# Shaping a minibinder against Proteus mirabilis hemagglutinin

The target is hemagglutinin from Proteus mirabilis: MNNKEAQADTIINEITGDQISFLNGNIHVIGKMAHVIIANPNGIECYQCSASDVTGFTLISGYTKNQGSDFFLSNRNYVYINDVRIFSRVAKNINIISNEVYLEGGIYGNVNDLNITSGLVTYNPQLENKVNSYGRISFFDGFDAYLNKINIKHGYGEIYFDKEAYRIIERKLNINSLFGK

The starting minibinder is: MRFLIFDEDGNLVNTIIFDGKLSPTSKVLLLKPLKEGYKVVIEVEEEDYEAIKKFLKEEGISDEDVELTIV

Here is the predicted structure of the unmutated complex.
Amino acid sequence: MNNKEAQADTIINEITGDQISFLNGNIHVIGKMAHVIIANPNGIECYQCSASDVTGFTLISGYTKNQGSDFFLSNRNYVYINDVRIFSRVAKNINIISNEVYLEGGIYGNVNDLNITSGLVTYNPQLENKVNSYGRISFFDGFDAYLNKINIKHGYGEIYFDKEAYRIIERKLNINSLFGK
Amino acid sequence: MRFLIFDEDGNLVNTIIFDGKLSPTSKVLLLKPLKEGYKVVIEVEEEDYEAIKKFLKEEGISDEDVELTIV
């Protein structure tokens, strides 16, 4: 798809191999700003990664479906963050969709909300069924977030806060759903 | 401190773990499941027991809905 309509709104980088995505550089959208989605069912690690000129930045430990209008998660794979930065004049959201989410280091730049979806329904394409899976969100010491809100949708599993991480972020936490409700 | 959250069938459906005192956020994390009919076991260190017990009393939370345990 090589026309400007395909570039306008969403860019999807979907990994079909068996390697994790290790992001340690800048993802710069050229031309019209777009929502960038990185989807890798093997896992994603952002180590001092950044995104420029995005309308949003989404990391999915799982699969996309319907050309990125839908998604489903893989069991036991994760998204790990140690420093992430958004370069934008207007604050943009970071979205993490993964059964396991590990947060360390800082969230920097012009970030509005961090949205985490974890521990919810996993779709197994081989069985064509949705399967509940265990979800884990861990905020480790060293995590800090310069942003408006951390919004959590969490189902079955565990939410863990290291002491200093909790103290720093507690006023920004918003638990939007728990137990899938 | 830990909140162990059980459904009506006695299944553990969530665990919330943090090292610290009750805060506005951790109080919401306790009250939301209780309002939705879940049961909660609070595992707390001895030094925090009386503060948590006082909070539960002030919120009018029944001993049938929350068990407070020293760990």

All structures and binding outcomes described here are computed predictions rather than measurements.

## The pairing strand and the start of the helix

What happens when I16Q puts a polar side chain on the binder's second strand? Predicted binding is reduced, so the starting sequence remains the working design. The binder's Ile16 only grazes the target's Ile159, Phe161 and Leu178, yet with glutamine the binder has no reliable placement. All those neighbors are nonpolar, which suggests that an amide would give up water here without finding a hydrogen-bond partner.

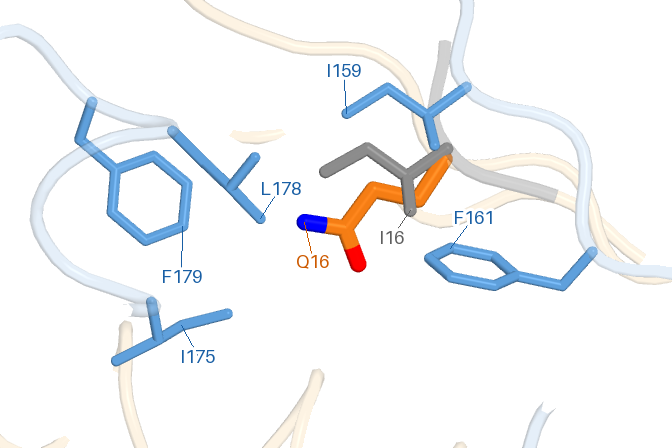
The I16Q site, with the old side chain in gray, the new one in orange, and target residues Ile159, Phe161, Ile175, Leu178 and Phe179 in blue. The close-ups each come from a single predicted structure, whose polar contacts are dashed; the text goes by what most predictions agree on, which may be fewer bonds.

How does the same strand respond to F18L? This mutation is expected to enhance affinity greatly, and it enters the working design. Leucine rests against the target's Phe161, as phenylalanine did. Elsewhere, the binder's Arg2 forms a salt bridge with target Glu158, and its Thr15 and Ile16 settle against target Glu158 and Phe161 respectively, while its Val13 and Asn14 lose some contacts. The smaller, still hydrophobic side chain may let the strand seat more comfortably.

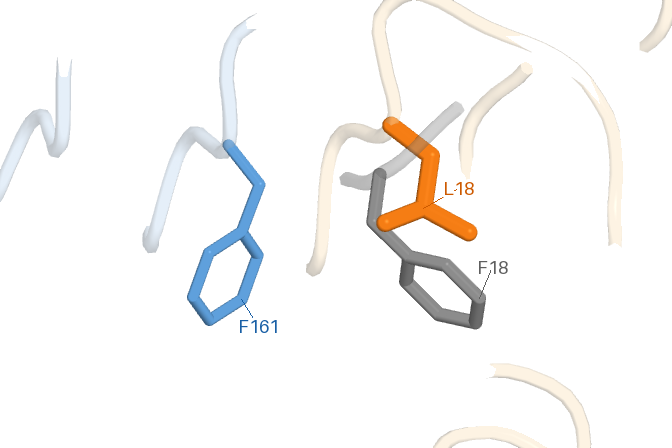
F18L beside the target's Phe161.

What does T25L do near the start of the binder's first helix? Predicted binding is improved, and the mutation is kept. In the working design, Thr25 merely brushes the target's Tyr166 and Glu170, whereas leucine lies against both and reaches Phe161 and Ile169. The backbone at binder Asp19 and Gly20 also gains hydrogen bonds to target Tyr166, although the Arg2 salt bridge goes. Leucine appears to fill a hydrophobic hollow that threonine is too short to occupy.

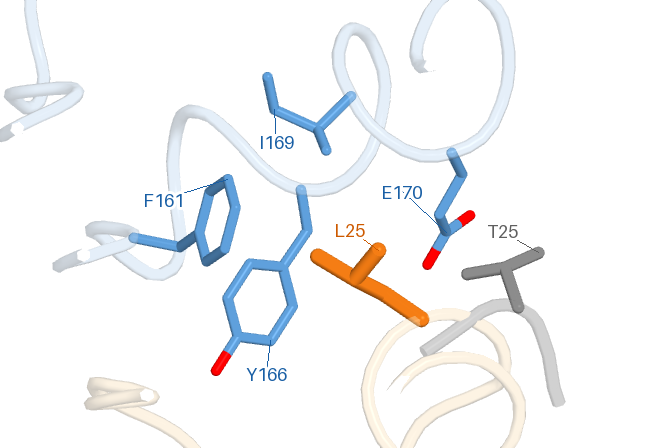
T25L among target residues Phe161, Tyr166, Ile169 and Glu170, with the old binder laid onto the new pose.

Back on the strand, what comes of V13I/I16E? The pair is predicted to diminish binding sharply and is dropped. Beforehand, the binder's Val13 shares a backbone hydrogen bond with target Gly157, and its Ile16 leans on target Ile159 and Phe161. Afterward, no dependable complex emerges. A charge among nonpolar neighbors is the likelier cause, in keeping with I16Q, but the mutations are not tested separately.

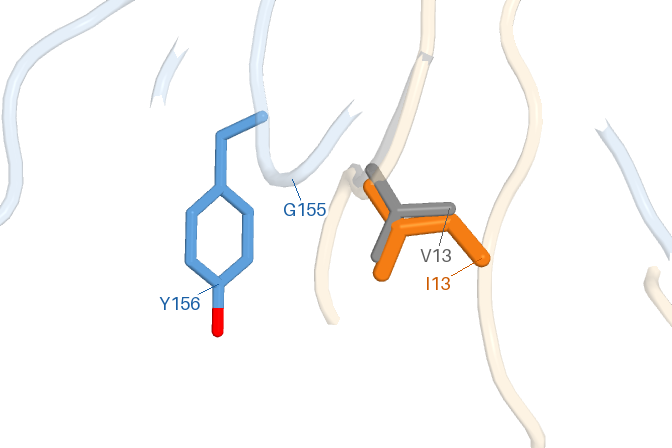
V13I near target residues Gly155 and Tyr156, with the variant laid onto the earlier design's pose.

What if strand and helix change together, as in I17L/L29G? Expected affinity falls steeply, and the working design stands. The binder's Ile17 pairs its backbone with target Ile159 and Phe161, while its Leu29 covers target Phe161 and Ile175. The mutant sits somewhere else, with Leu17 against the target's His28 and Ile30. Glycine removes a hydrophobic side chain and tends to loosen helices, which could explain the move, though I17L may contribute.

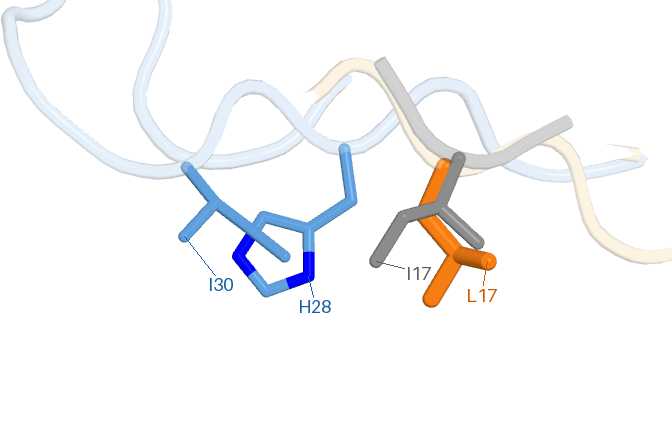
I17L with target residues His28 and Ile30, the old binder superimposed on the new pose.

## Along the strand and helix

Where does T15R/P33V lead? It is predicted to boost binding, and both mutations join F18L and T25L in the working design. The binder's Arg15 keeps threonine's backbone bonds to target Gly157 and Ile159 and its contact with Glu158, and adds a hydrogen bond to Tyr134. Binder Val33 meets target Phe179 as proline did, and the binder's Asn14 and Ile16 now touch that ring too. Asn14 also gains a hydrogen bond to the backbone of target Gly157. Arginine's reach and the removal of a helical proline are both plausible benefits, and neither can be credited alone.

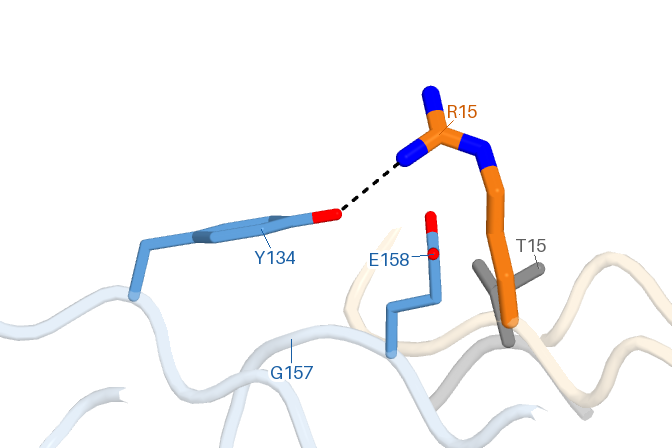
T15R with the target's Tyr134, Gly157 and Glu158.

What is the effect of a shorter hydrophobic side chain, L25V? Predicted binding is greatly reduced, so leucine stays. Valine still reaches the target's Tyr166 and Glu170 but lets go of Phe161 and Ile169, and the binder's distant Ile5 loses target Phe179. Valine is shaped much like the original threonine, so the position seems to need length as well as nonpolar character.

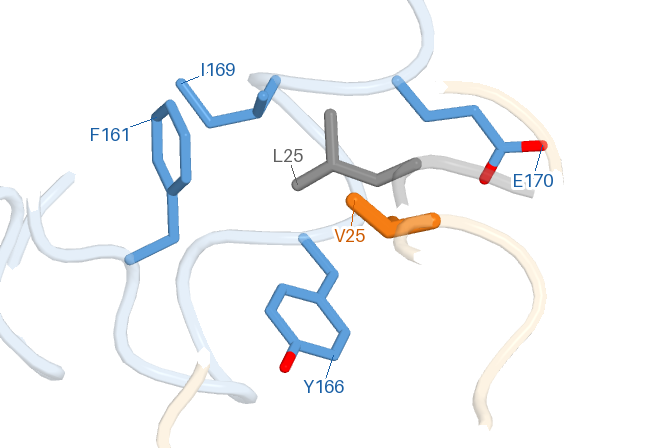
L25V facing target residues Phe161, Tyr166, Ile169 and Glu170.

How does D19V/G20I fare where the strand runs into a loop? It is expected to reduce affinity substantially and is set aside. Valine removes the like-charge pairing of binder Asp19 with target Asp162, but also loses hydrogen bonds to the target's Tyr160 and Lys163. Binder Ile20 adds contact with target Lys163 and Tyr166, while binder Leu18 comes away from Phe161 and Tyr166. Adjacent branched residues may distort a turn that glycine makes easily.

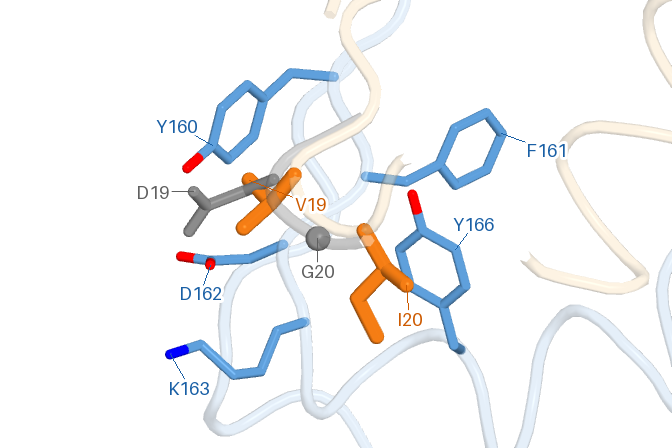
D19V/G20I alongside the target's Tyr160, Phe161, Asp162, Lys163 and Tyr166.

What about an aromatic ring on the helix, through L25Y? Modelled binding is much reduced, and the mutation is discarded. Leucine nestles among the target's Phe161, Tyr166, Ile169 and Glu170, but the tyrosine design cannot be placed with any certainty. The hollow probably lacks room for a rigid ring with a polar tip.

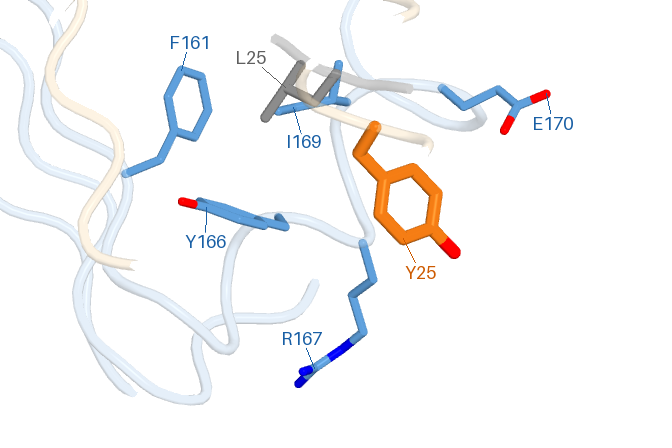
L25Y with target residues Phe161, Tyr166, Arg167, Ile169 and Glu170.

How do rings at other positions behave, as in S23Y/K32F? They are predicted to diminish binding strongly, and neither is kept. The binder's Ser23 touches target Tyr166, whereas tyrosine finds no lasting partner. Binder Phe32 simply takes over lysine's contact with target Ile175. The backbone at binder Asp19 and Gly20 loses its hydrogen bonds to Tyr166, hinting at a disturbed loop, although either mutation could be responsible.

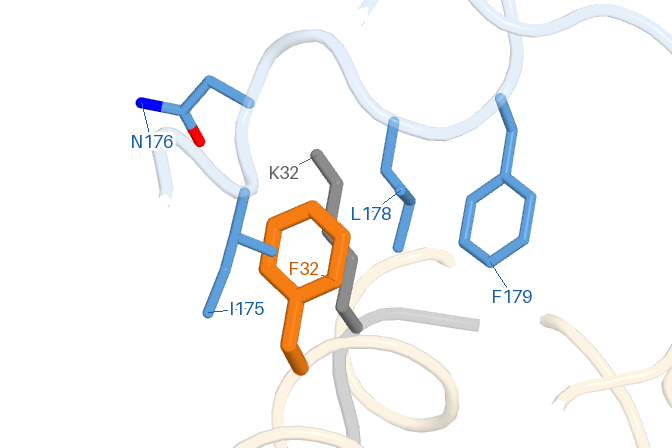
K32F near the target's Ile175, Asn176, Leu178 and Phe179.

What follows when V28F enlarges a residue midway along the helix? A large drop in affinity is expected, so valine remains. The binder's Val28 sits against target Ile175, but phenylalanine holds no consistent contact. Binder Ile16 also parts from target Phe179, and binder Leu18 from target Tyr166. The ring may be too bulky for valine's place, unsettling the fit nearby.

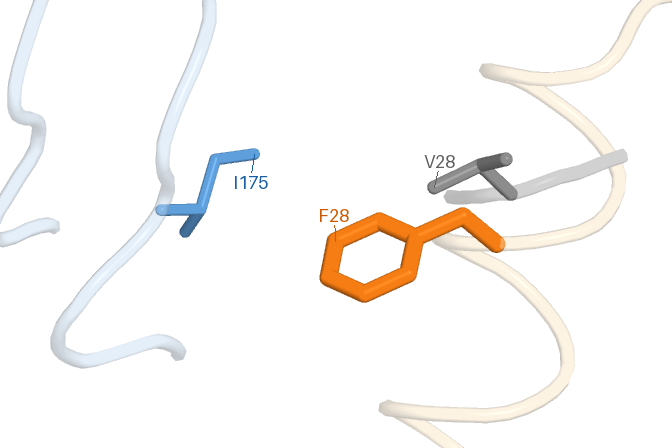
V28F next to the target's Ile175.

## The loop and the helix face

What does exchanging charges with K21E/E36K achieve? Predicted binding is markedly reduced, leaving the working design as it is. Binder position 21 only skims target Tyr166 with either charge. Binder Lys36 stays on target Phe179 and bonds to its backbone, but Glu36's backbone bond to target Lys181 is gone. The binder's Asn14 and Ile16 both lose Phe179, which may outweigh a new hydrogen bond from its Lys32 to target Asn176.

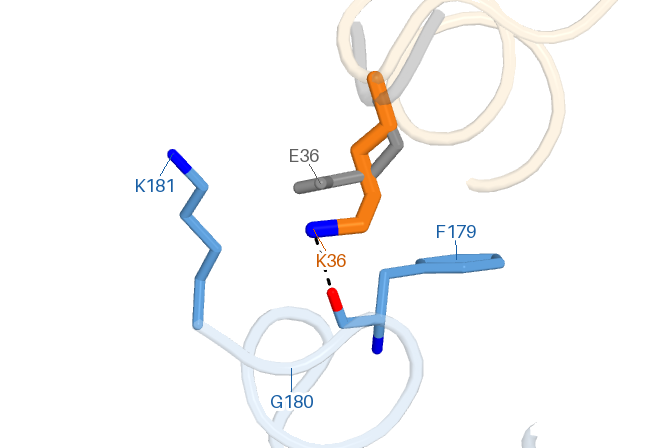
E36K beside target residues Phe179, Gly180 and Lys181.

How do the histidines of D19H/K32H perform? This design is expected to reduce affinity greatly and is not adopted. Binder His19 retains a hydrogen bond to target Tyr160 but lacks aspartate's backbone pairing with Phe161 and Lys163, and binder Gly20 loses its bond to target Tyr166. Binder His32 adds bonds to the backbone of target Ile175 and Leu178. Those additions apparently cannot make up for a frayed strand end.

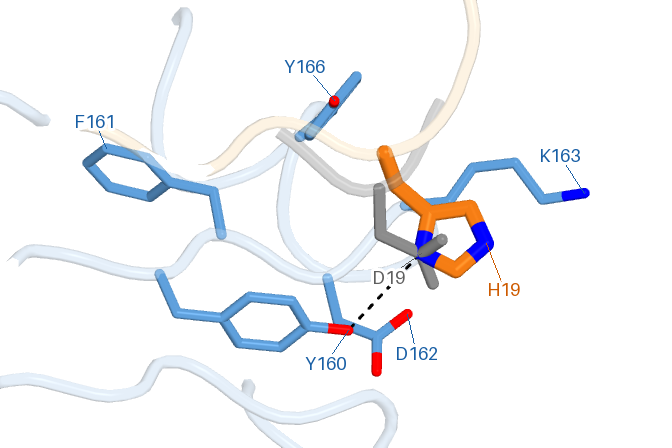
D19H with the target's Tyr160, Phe161, Asp162, Lys163 and Tyr166.

What happens when P24V/E36R alters both ends of the helix? Computed binding weakens considerably, and the pair is left behind. Binder Val24 touches target Glu170 just as proline did. Binder Arg36 keeps target Phe179 and bonds to Asn176 instead of Lys181. Meanwhile, the binder's Asn14 loses its hold on target Gly155, Gly157 and Phe179. As with E36K, a positive charge may disturb this corner, but both cases include a second mutation.

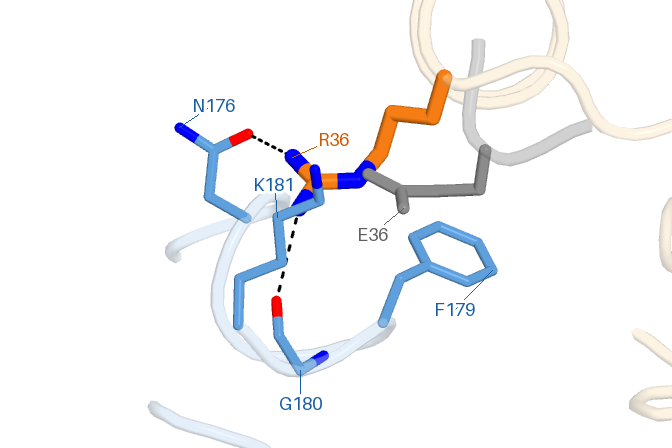
E36R near target residues Asn176, Phe179, Gly180 and Lys181.

And G20L/L29E, with leucine in the loop and an acid on the helix? It is predicted to diminish binding severely and is rejected. In the working design, binder Gly20 bonds through its backbone to target Tyr166, and binder Leu29 spans target Phe161 and Ile175. The mutant finds no convincing position on the target. Burying a carboxylate in that patch is probably costly, and losing glycine's flexibility could matter too.

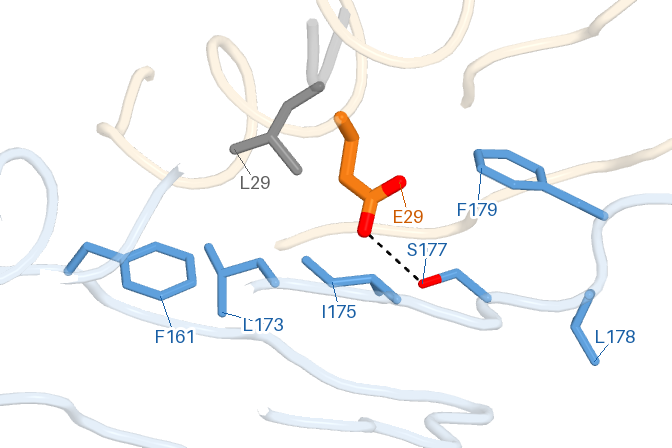
L29E among the target's Phe161, Leu173, Ile175, Ser177, Leu178 and Phe179.

What does the long, flexible side chain of L25K bring? Predicted binding is far poorer, so leucine is retained. Leucine's snug fit against target Phe161, Tyr166, Ile169 and Glu170 gives way to an uncertain arrangement of the whole complex. Lysine has the reach, but its charged tip presumably does not suit the largely nonpolar hollow.

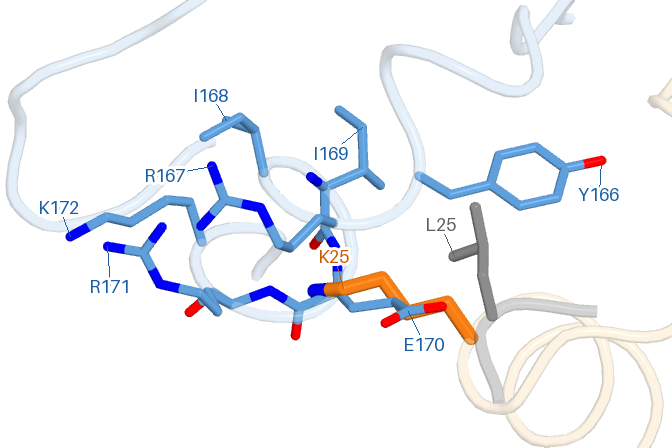
L25K by target residues Tyr166 through Lys172, with the variant laid onto the earlier design's pose.

Does K21I, in the binder's loop, make a difference? It is expected to reduce affinity and is not carried forward. Lys21 makes only glancing contact with target Tyr166, and isoleucine makes none that persists. Farther off, binder Ile17 loses target Glu158, and binder Asp19 loses its hydrogen bond to target Tyr160. The contacts at position 21 itself do not explain the result.

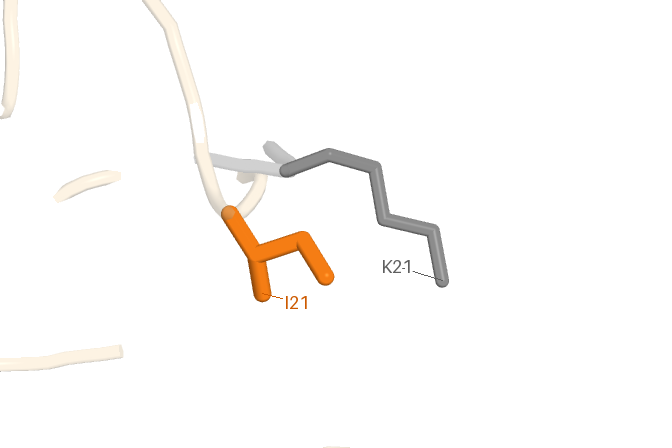
K21I, with no target residue close enough to be drawn.

How does D19P/L25E play out on either side of the loop? Predicted binding is reduced by a wide margin, and the working design is unchanged. Binder Pro19 touches target Phe161, Asp162, Lys163 and Tyr166 but makes none of aspartate's hydrogen bonds. Binder Glu25 keeps only target Glu170. Proline has no backbone NH for strand pairing, and glutamate is a poor match for a hydrophobic hollow, so both may contribute.

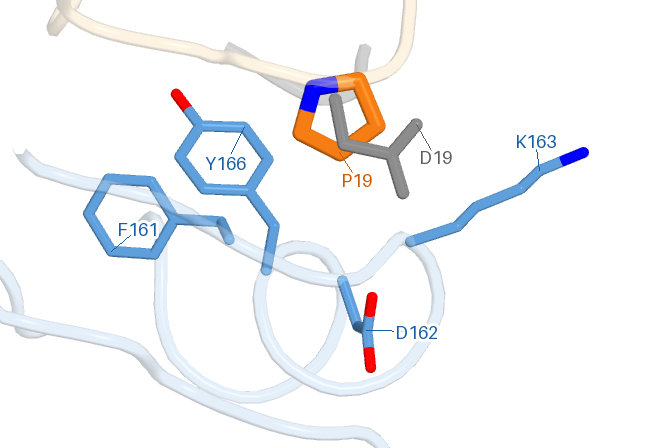
D19P with target residues Phe161, Asp162, Lys163 and Tyr166, the old binder laid onto the new pose.

## The whole interface

The best design carries T15R/F18L/T25L/P33V. Its modelled interface is confident, and its predicted binding is greatly improved over the start.

Its sequence is: MRFLIFDEDGNLVNRIILDGKLSPLSKVLLLKVLKEGYKVVIEVEEEDYEAIKKFLKEEGISDEDVELTIV

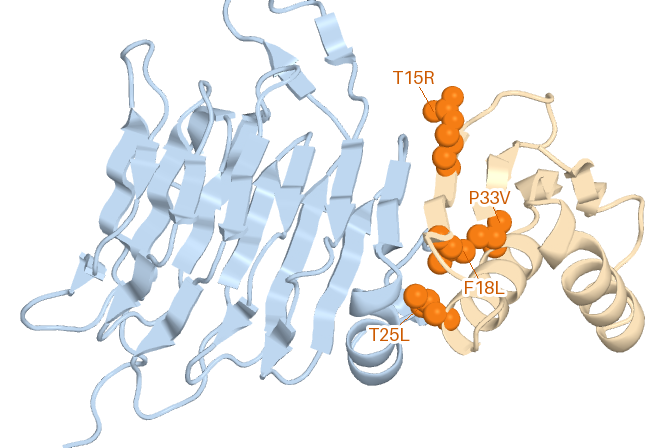
The whole final complex, with the target in pale blue, the binder in pale orange and the side chains that differ from the start as orange spheres.

The predictions favor a binder whose residues 13 to 19 pair, backbone to backbone, with the target from Gly157 to Lys163. On that binder strand, they favor nonpolar isoleucine at 16 and leucine over phenylalanine at 18. Arginine at 15 reaches target Tyr134, though its benefit is seen only together with valine at 33. The binder's Asp19 and Gly20 hold the strand's end with hydrogen bonds, and every paired mutation that replaces either lowers predicted binding.

On the binder's helix, the predictions favor aliphatic side chains of fitting size: Leu25 among the target's Phe161, Tyr166 and Ile169, Val28 and Leu29 against its Ile175, and Val33 against its Phe179. Position 25 gives the clearest lesson, with leucine preferred to shorter, aromatic and charged alternatives. The predictions argue against polar or charged groups at binder positions 16 and 25 and a bulky ring at 28. Less certainly, because the evidence comes from paired mutations, they also disfavor glycine or an acid at 29 and a positive charge at 36.